# Recognizing a Mixed Polar and Aromatic Surface on YoeB

A surface that mixes charges with exposed rings poses two problems for a binder. Nonpolar groups must be covered closely, while each polar group buried beside them needs a partner to replace the water it loses. The bacterial endoribonuclease YoeB offers such a site, built largely from loops and approached here by an antibody Fv.

The YoeB sequence is: MRKLSFHTEGRDDLMWWVEHDRRIAKKIRKLMEGALRDPFGGSGKPEPLKHRGPNRWSRRITGEHRPAYAVADEEITVVSARGHY

The starting Fv is: VH: QVQLVQSGAEVKKPGASVKVSCKAFGYTFLNYGMHWVRQAPGQGLEWVGWISIKKGKTNYAQKFQGRVTMTRDTSISTAYMELSRLRSDDTAVYYCARFAFSPGTDDIWGQGTMVTVSS VL: DIQMTQSPSSVSASVGDRVTIACRASESVGNILNWYQQRPGKAPQLLIYAAKWLESGVPSRFSGSGSGTDFTLTINSLQPEDFATYYCQQQFRFPRTFGGGTKLEIK

Predicted complex (target, then binder):
Amino acid sequence: MRKLSFHTEGRDDLMWWVEHDRRIAKKIRKLMEGALRDPFGGSGKPEPLKHRGPNRWSRRITGEHRPAYAVADEEITVVSARGHY
Amino acid sequence: QVQLVQSGAEVKKPGASVKVSCKAFGYTFLNYGMHWVRQAPGQGLEWVGWISIKKGKTNYAQKFQGRVTMTRDTSISTAYMELSRLRSDDTAVYYCARFAFSPGTDDIWGQGTMVTVSS
Amino acid sequence: DIQMTQSPSSVSASVGDRVTIACRASESVGNILNWYQQRPGKAPQLLIYAAKWLESGVPSRFSGSGSGTDFTLTINSLQPEDFATYYCQQQFRFPRTFGGGTKLEIK
């Protein structure tokens, strides 16, 4: 199974949610667990981010916040988890 | 255009080694891993292994452990597979492949390299 | 390692027919199951990724379904160019593994 990895920004964003709204941090965890089994479908209305680099995707947690991740052969990397693009 | 171009056919004797090259064109080589897949005549597809182009980390199918080495040279956008101690049942077409993970980023396969092992 | 079992190993069919090919994984692969088409003398071409999503340029007569361990490729209204060998592949774990293939022949 792919590993779930964090770019520095993605890790810092997740920690910010842990400190400021643990409900959202829990939603991020659940969305990323789903992505490990179905990177291109499932909850959060996944969509590709063509201009953000290769194999980049986002999922919706709120209207304001869309975590972004990159898919690779061995891992999925959370790139950011706060804000909208 | 995006493509993978492999080295030419090889004829080897049992016990020898072969090194197949796979040159990438038209995409950022470091952004993707490279897989190697073989197909014996009249048989199905068999995964040989993978290399992370960025990190150089590898993963090999168990039956090839100890006989296969995958490397890359990022300065010339080229991946390599070397198979040692060749046997007649290593006769196959060997493909390199870059697998897709999003729309608009397709699977890319090399044209294949026939390796024939005969005494 | 995850073994992929394809059935049938071959099928004869006519242009216009509907064909279904099954693929079973020895343990769950989530949705991370691809279908490939291979014409004689050519490299494999991706048809379907993540069980059900058509690759760009693949005709809509191809469809995929399933999750976990049981997957199906369906070809509706076969065309002459569809006579080829079809492989499933899991990309859930290393090592990647292929099914044994299904050869689709013209009747």
């Amino acid at each position: 199974m792919r590993k779930l990895s964090f770019h520095t920004e993605g890790r810092d964003d997740l920690m910010w949610w842990v400190e400021h709204d643990r409900r959202i941090a829990k939603k991020i965890r659940k969305l990323m667990e789903g992505a490990l089994r179905d990177p291109f479908g499932g909850s959060g209305k996944p969509e590709p981010l063509k201009h953000r680099g290769p194999n980049r995707w986002s999922r919706r947690i709120t209207g304001e916040h869309r975590p972004a991740y990159a898919v690779a052969d061995e891992e999925i990397t959370v790139v950011s988890a706060r804000g909208h693009y | 255009q995006v493509q993978l171009v492999q080295s030419g056919a090889e004829v080897k004797k049992p016990g020898a080694s072969v090194k197949v090259s796979c040159k990438a064109f038209g995409y950022t080589f470091l952004n993707y891993g490279m897989h190697w897949v073989r197909q014996a005549p009249g048989q199905g597809l068999e995964w040989v292994g993978w290399i992370s182009i960025k990190k150089g980390k590898t993963n090999y199918a168990q039956k090839f452990q100890g006989r296969v080495t995958m490397t890359r040279d990022t300065s010339i956008s080229t991946a390599y597979m070397e198979l040692s101690r060749l046997r007649s049942d290593d006769t196959a077409v060997y493909y390199c492949a870059r697998f897709a993970f999003s729309p608009g980023t397709d699977d890319i396969w090399g044209q294949g390299t026939m390796v024939t092992v005969s005494s | 390692d995850i073994q992929m079992t394809q059935s049938p190993s071959s099928v004869s069919a006519s242009v216009g027919d509907r064909v279904t090919i099954a693929c079973r994984a020895s343990e769950s692969v989530g949705n991370i199951l691809n279908w490939y088409q291979q014409r004689p003398g050519k490299a494999p071409q991706l048809l379907i990724y993540a069980a059900k999503w058509l690759e760009s340029g693949v005709p809509s007569r191809f469809s995929g379904s399933g999750s976990g361990t049981d997957f199906t490729l369906t070809i509706n209204s076969l065309q002459p160019e569809d006579f080829a060998t079809y492989y499933c592949q899991q990309q859930f774990r290393f090592p990647r593994t292929f099914g044994g293939g299904t050869k689709l022949e013209i009747k």

All structures are computed rather than measured, as is every verdict on whether a replacement strengthens, weakens or maintains binding. Numbering runs sequentially along each chain, without an antibody numbering scheme. Binder residues carry the label VH or VL, and unlabelled residues belong to YoeB. Each mutant is compared with the parent, the best design up to that point.

## CDR-L1 and the tip of CDR-H3

VL Gly30Arg, in CDR-L1, is predicted to be severely damaging. The glycine only grazes Arg37 of YoeB, and the mutant cannot be placed reliably on the target, so its contacts are unknown. A long cationic side chain may be unwelcome beside Arg37, or the loop may need the flexibility of glycine. The parent stands.

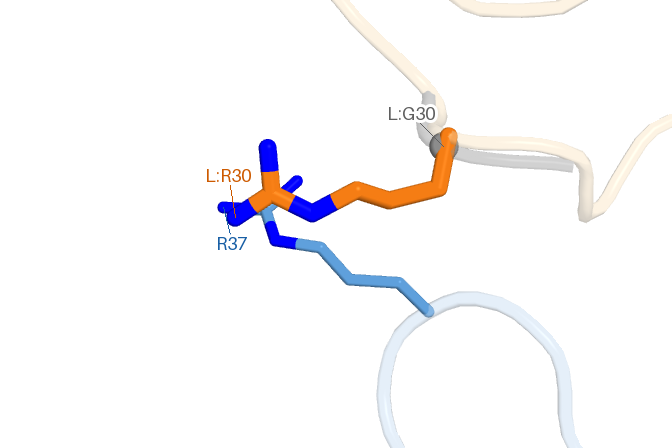
VL Gly30Arg is overlaid on the parent's pose near Arg37, with the old residue in gray, the new one in orange and the target in blue. Each close-up shows one of several predicted models, with close polar atoms joined by dashes; the text counts only contacts that most of the models share.

In CDR-H3, VH Phe101Tyr is predicted to be tolerated, with no clear gain. The phenylalanine lies against Phe40, Asn55, Val71, Ala72 and Asp73, and its backbone hydrogen-bonds to Trw57's counterpart groups on the target. Tyrosine preserves all this, adding a hydrogen bond to Asp73 and another from its backbone to Asn55. These may only repay the cost of taking the hydroxyl out of water. The mutant is not adopted.

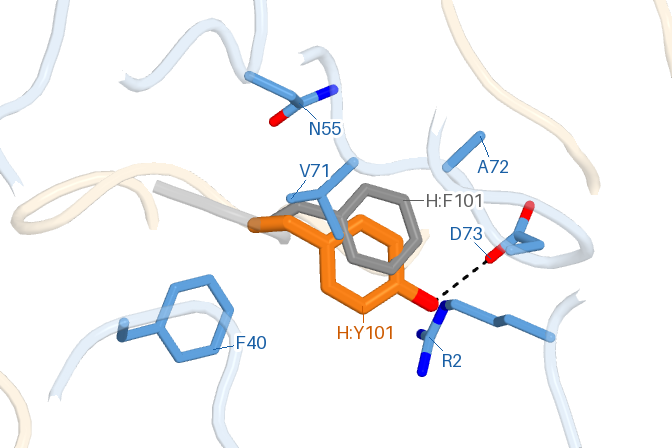
VH Phe101Tyr is shown among Arg2, Phe40, Asn55, Val71, Ala72 and Asp73.

One position along, VH Ser102Tyr is predicted to be harmful. Serine rests against Asn55, whereas tyrosine reaches to Pro48 and Lys50. The neighbouring VH Phe101 also loses its packing with Asn55 and picks up Arg2. The large ring seems to win its contacts at the expense of the loop's fit around Asn55, and serine stays.

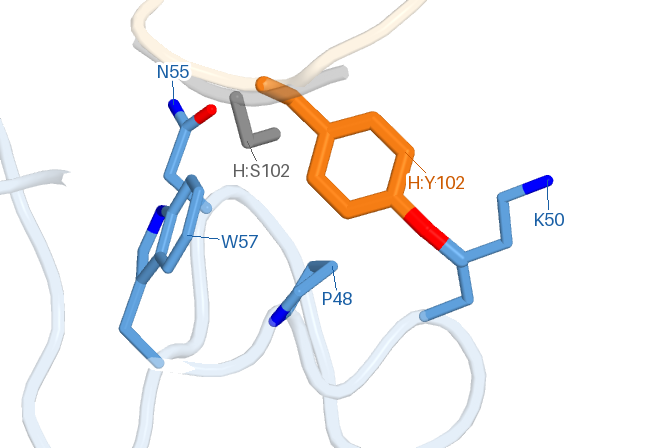
VH Ser102Tyr appears with Pro48, Lys50, Asn55 and Trp57.

Together, VH Phe101Tyr and VL Ile32Asn are predicted to be advantageous. The tyrosine makes the same contacts as it does alone. In CDR-L1, an isoleucine leaning on Pro39 gives way to an asparagine that hydrogen-bonds to Arg2 and lies against Phe40, while the backbone of VH Ser102 gains a bond to Asn55. Since tyrosine alone is neutral, the gain points to the asparagine, whose amide plausibly suits the nearby arginine better than a hydrocarbon does. Whether it needs the tyrosine is untested. Both replacements enter the parent.

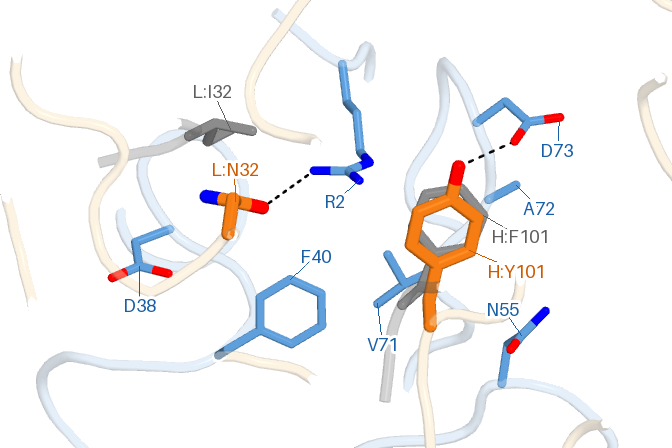
VH Phe101Tyr and VL Ile32Asn are drawn with target residues including Arg2, Asp38, Phe40, Asn55 and Asp73.

## The light chain facing Trp57 and Asp38

The CDR-L2 replacement VL Trp53Tyr is predicted to be harmless. Either ring covers Pro48 and Trp57, which suggests that the smaller aromatic face is enough for this patch. Elsewhere, VH Lys57 comes near the similarly charged Lys3. With no net benefit, the parent keeps its tryptophan.

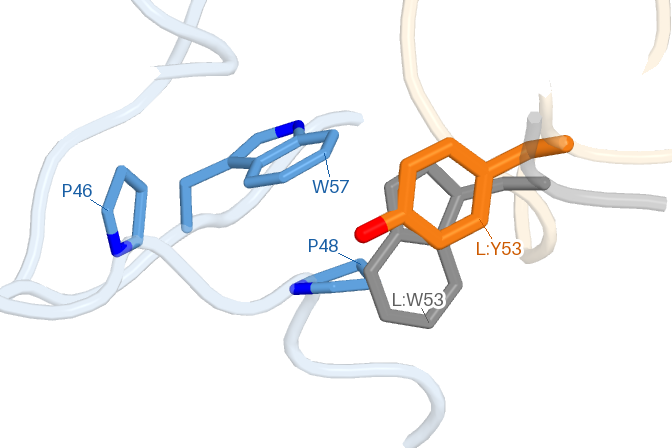
VL Trp53Tyr is shown beside Pro46, Pro48 and Trp57.

VL Asn31Asp, in CDR-L1, is predicted to be very harmful. The asparagine hydrogen-bonds to Asp38 through both side chain and backbone, and it sits against Asp38 and Phe40. Aspartate retains the backbone bond and finds a new one to the backbone of Gly41, but it loses the side-chain bond to Asp38 and the contact with Phe40. The two residues are nearly the same shape, so the likely cause is that a hydrogen-bond donor has become a negative charge next to another carboxylate. The mutant is dropped.

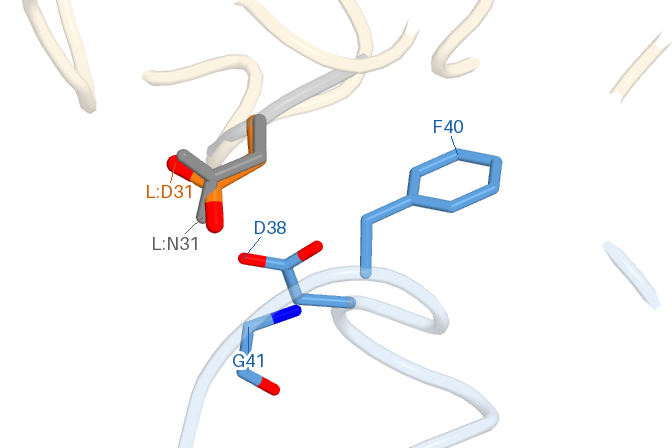
VL Asn31Asp appears with Asp38, Phe40 and Gly41.

## The heavy chain at Asp73 and Asn55

The pairing of VH Trp50His in CDR-H2 with VH Ser102Tyr is predicted to be highly damaging. In the parent, the tryptophan hydrogen-bonds to Asp73 and covers Asp73 and Glu74, while the serine bonds with Asn55 and touches Asn55 and Trp57. The mutant yields no dependable model of the complex. This tyrosine is unfavourable in an earlier parent, and histidine offers less surface than tryptophan, but their shares of the loss cannot be separated. Neither is kept.

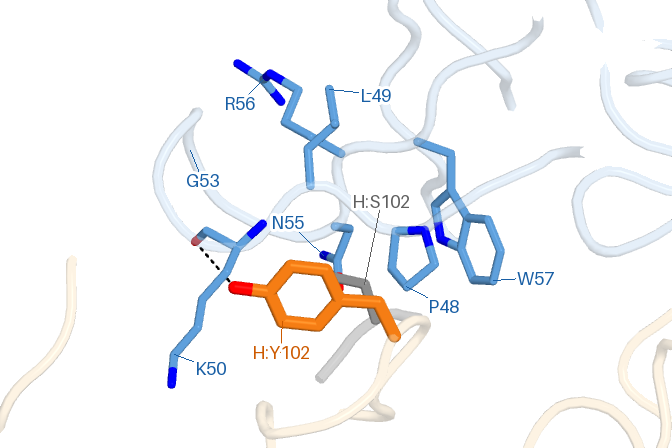
VH Ser102Tyr is drawn with Pro48, Leu49, Lys50, Gly53, Asn55, Arg56 and Trp57.

VH Ser102Gly is predicted to be helpful. Glycine gives up the serine's side-chain contacts but keeps the backbone bond to Asn55. Next to it, VH Pro103 gains packing against Leu49 and Lys50 and a backbone-to-backbone hydrogen bond with Asn55, although VH Thr105 loses its own contacts with Asn55. A small, flexible residue apparently lets the loop settle more closely, a reading that also fits the poor showing of tyrosine here. The glycine joins the parent.

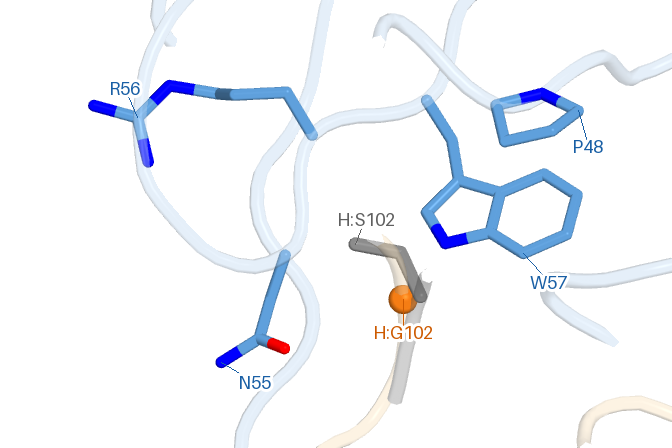
VH Ser102Gly is shown with Pro48, Asn55, Arg56 and Trp57.

## The second CDRs and the flank of CDR-H3

A mutant carrying VH Ser52Asn and VL Trp53Tyr is predicted to be tolerated. The CDR-H2 serine has no lasting contact with YoeB, and asparagine adds a hydrogen bond to Glu74. However, VH Lys57 stops packing against that glutamate, so one contact may simply offset the other. The tyrosine again covers Pro48 and Trp57. The parent is unchanged.

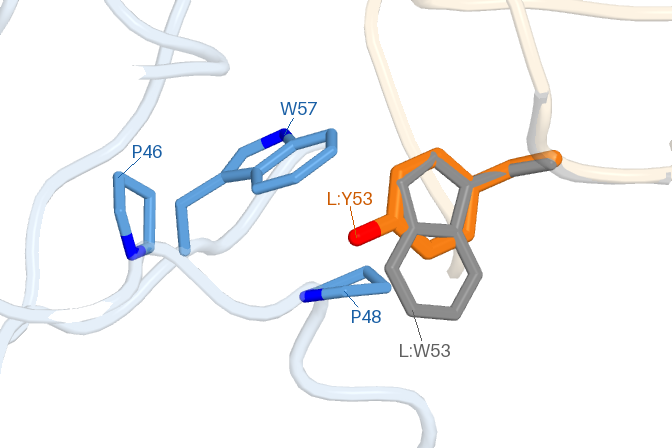
VL Trp53Tyr from the double mutant appears near Pro46, Pro48 and Trp57.

VH Asp106Asn, further along CDR-H3, is predicted to be neutral. Neither the acid nor the amide engages YoeB consistently, which probably explains why removing the charge matters so little. Aspartate remains.

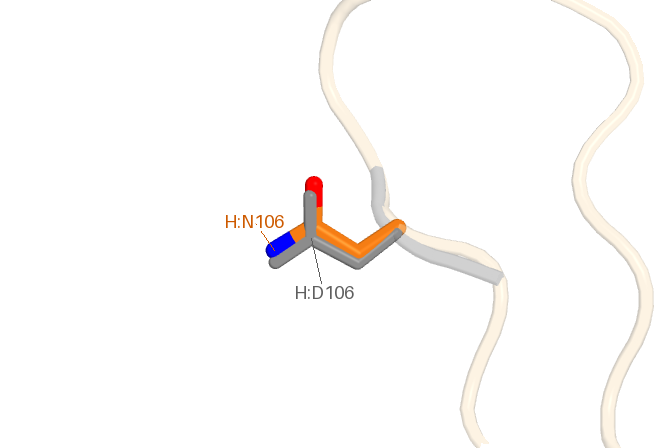
VH Asp106Asn is shown with no target residue near enough to draw.

Made alone in the present parent, VL Trp53Tyr is again predicted to be harmless. Tyrosine takes over the indole's contacts with Pro48 and Trp57 without adding any, and it is not carried forward.

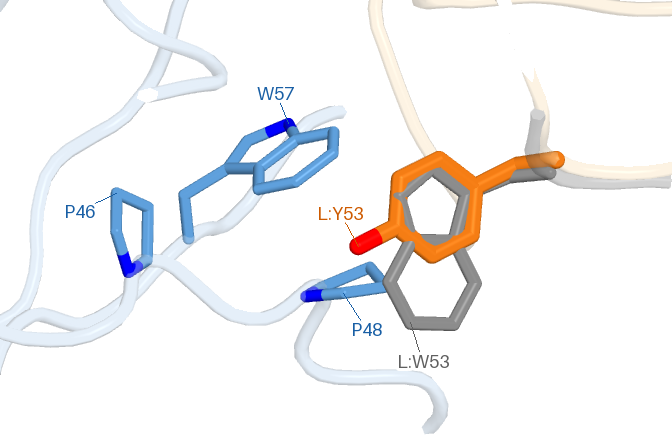
VL Trp53Tyr is drawn alongside Pro46, Pro48 and Trp57.

## CDR-L3 and CDR-H3

Shortening a CDR-L3 side chain with VL Gln91Asn is predicted to be advantageous. Both residues hydrogen-bond to Arg2 through the backbone, so the contacts do not explain the gain. The shorter amide might fit its surroundings more easily, but that is conjecture. This mutant becomes the parent.

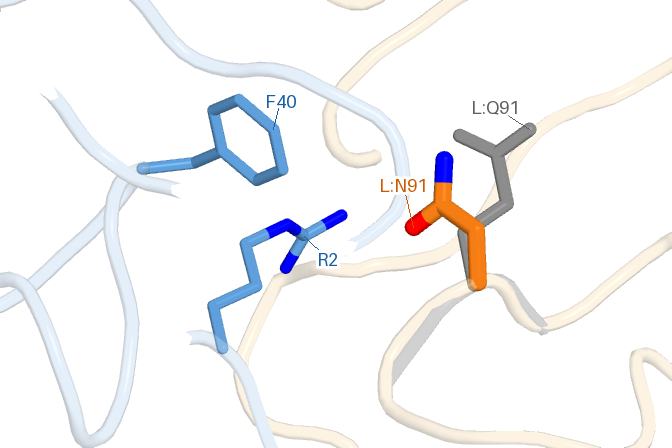
VL Gln91Asn appears with Arg2 and Phe40.

VH Pro103Gln combined with VL Arg96Asn is predicted to be severely harmful. The proline lies against Pro48, Leu49 and Lys50 and shares a backbone hydrogen bond with Asn55. The CDR-L3 arginine bonds to the backbone of Asp73, despite being close to the positive charge of Arg2. No trustworthy binding geometry emerges for the mutant. Losing the proline's rigid ring, the arginine's reach, or both could be responsible, and the pair is discarded.

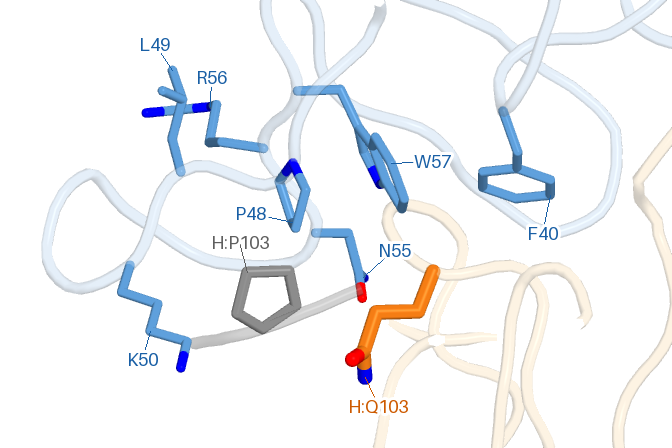
VH Pro103Gln is overlaid on the parent's pose among target residues including Pro48, Leu49, Lys50 and Asn55.

In this parent, VH Asp106Asn is once more predicted to be tolerated. The position still makes no stable contact with YoeB, charged or uncharged, and the parent stays as it is.

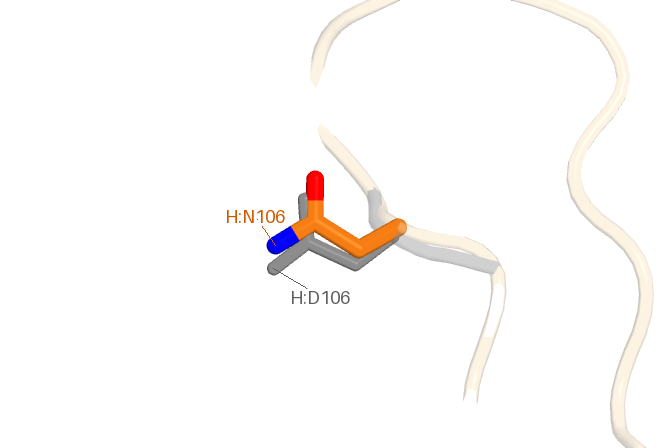
VH Asp106Asn is drawn alone, as no target residue lies close by.

## Around Trp57, Arg2 and Asp73

VL Trp53Tyr, now in the presence of VL Asn91, is predicted to be harmless. Packing with Pro48 and Trp57 is preserved. The agreement across parents supports the view that the two rings are interchangeable here, and tryptophan is retained.

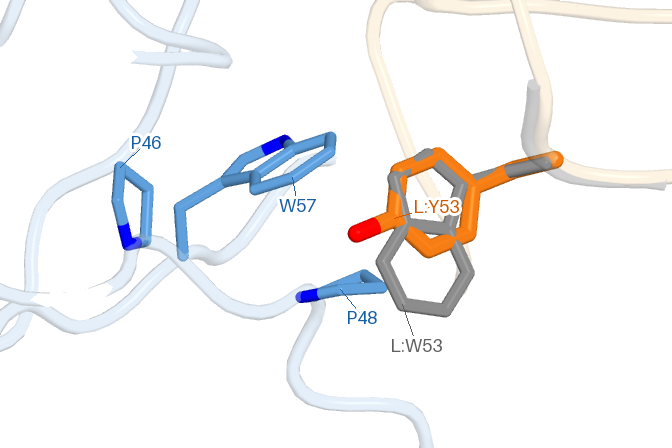
VL Trp53Tyr is shown with the target's Pro46, Pro48 and Trp57.

The double replacement VH Phe99Arg and VL Arg96His is predicted to be damaging. The CDR-H3 phenylalanine only brushes Asp73, while VL Arg96 bonds to the backbone of that residue. Neither newcomer holds a steady contact, and both VL Asn32 and VL Asn91 lose their hydrogen bonds to Arg2. Any relief from removing the like charge near Arg2 appears to be outweighed by the broken polar network, though neither replacement can be singled out. Both are rejected.

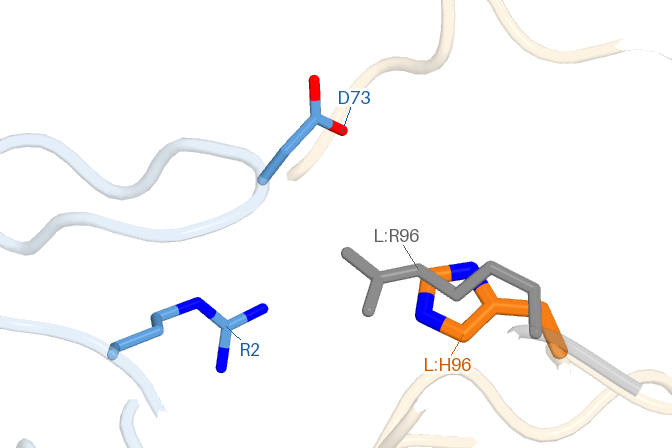
VL Arg96His appears with Arg2 and Asp73.

VH Trp50Met with the framework replacement VL Tyr49His is predicted to be very damaging. Methionine still touches Asp73, but it lacks the indole NH that bonds to the carboxylate and no longer covers Glu74. Histidine lies against Trp57, as the tyrosine does. The Fv shifts on YoeB, and the bonds from VL Asn32 and VL Asn91 to Arg2 disappear. The lost contacts cast more suspicion on the methionine, although neither change is tested alone. The parent is kept.

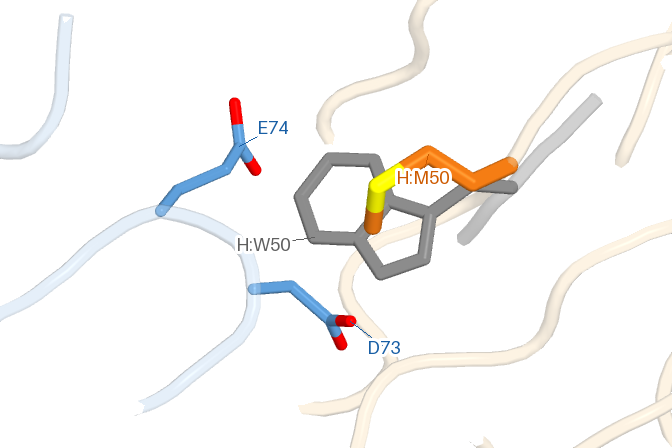
VH Trp50Met is drawn with Asp73 and Glu74.

## The interface as a whole

The best design carries VH Phe101Tyr, VH Ser102Gly, VL Ile32Asn and VL Gln91Asn. It is predicted to bind far better than the starting Fv, and its interface is modelled with confidence.

Its sequence is: VH: QVQLVQSGAEVKKPGASVKVSCKAFGYTFLNYGMHWVRQAPGQGLEWVGWISIKKGKTNYAQKFQGRVTMTRDTSISTAYMELSRLRSDDTAVYYCARFAYGPGTDDIWGQGTMVTVSS VL: DIQMTQSPSSVSASVGDRVTIACRASESVGNNLNWYQQRPGKAPQLLIYAAKWLESGVPSRFSGSGSGTDFTLTINSLQPEDFATYYCQQNFRFPRTFGGGTKLEIK

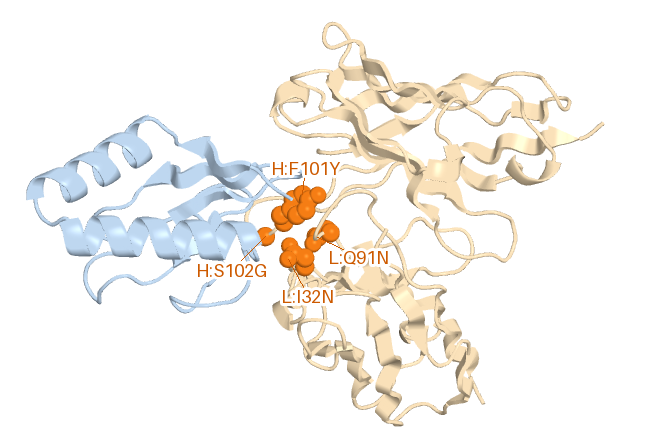
The final complex shows YoeB in pale blue and the Fv in pale orange, with side chains that differ from the start as orange spheres.

The predictions favor a binder that surrounds Asp73 with hydrogen-bond donors: the side chains of VH His35, VH Trp50 and VH Tyr101, the backbone of VH Gly33, and VL Arg96 reaching to the target's main chain. VH Lys57 adds a salt bridge to Glu74. Near Arg2 and Asp38, they favor short neutral amides at VL positions 31, 32 and 91.

The nonpolar patches are met by rings. An aromatic residue at VH 101 lies against Phe40 and Val71, tryptophan or tyrosine at VL 53 covers Pro48 and Trp57, and VL Tyr49 also meets Trp57. Glycine is preferred at VH 102, where it seems to let VH Pro103 settle against Pro48, Leu49 and Lys50 while the backbone bonds with Asn55.

The predictions argue against an acid at VL 31, arginine at VL 30 and a bulky ring at VH 102. On the weaker evidence of paired replacements, they also favor leaving VH Trp50, VH Pro103 and VL Arg96 in place.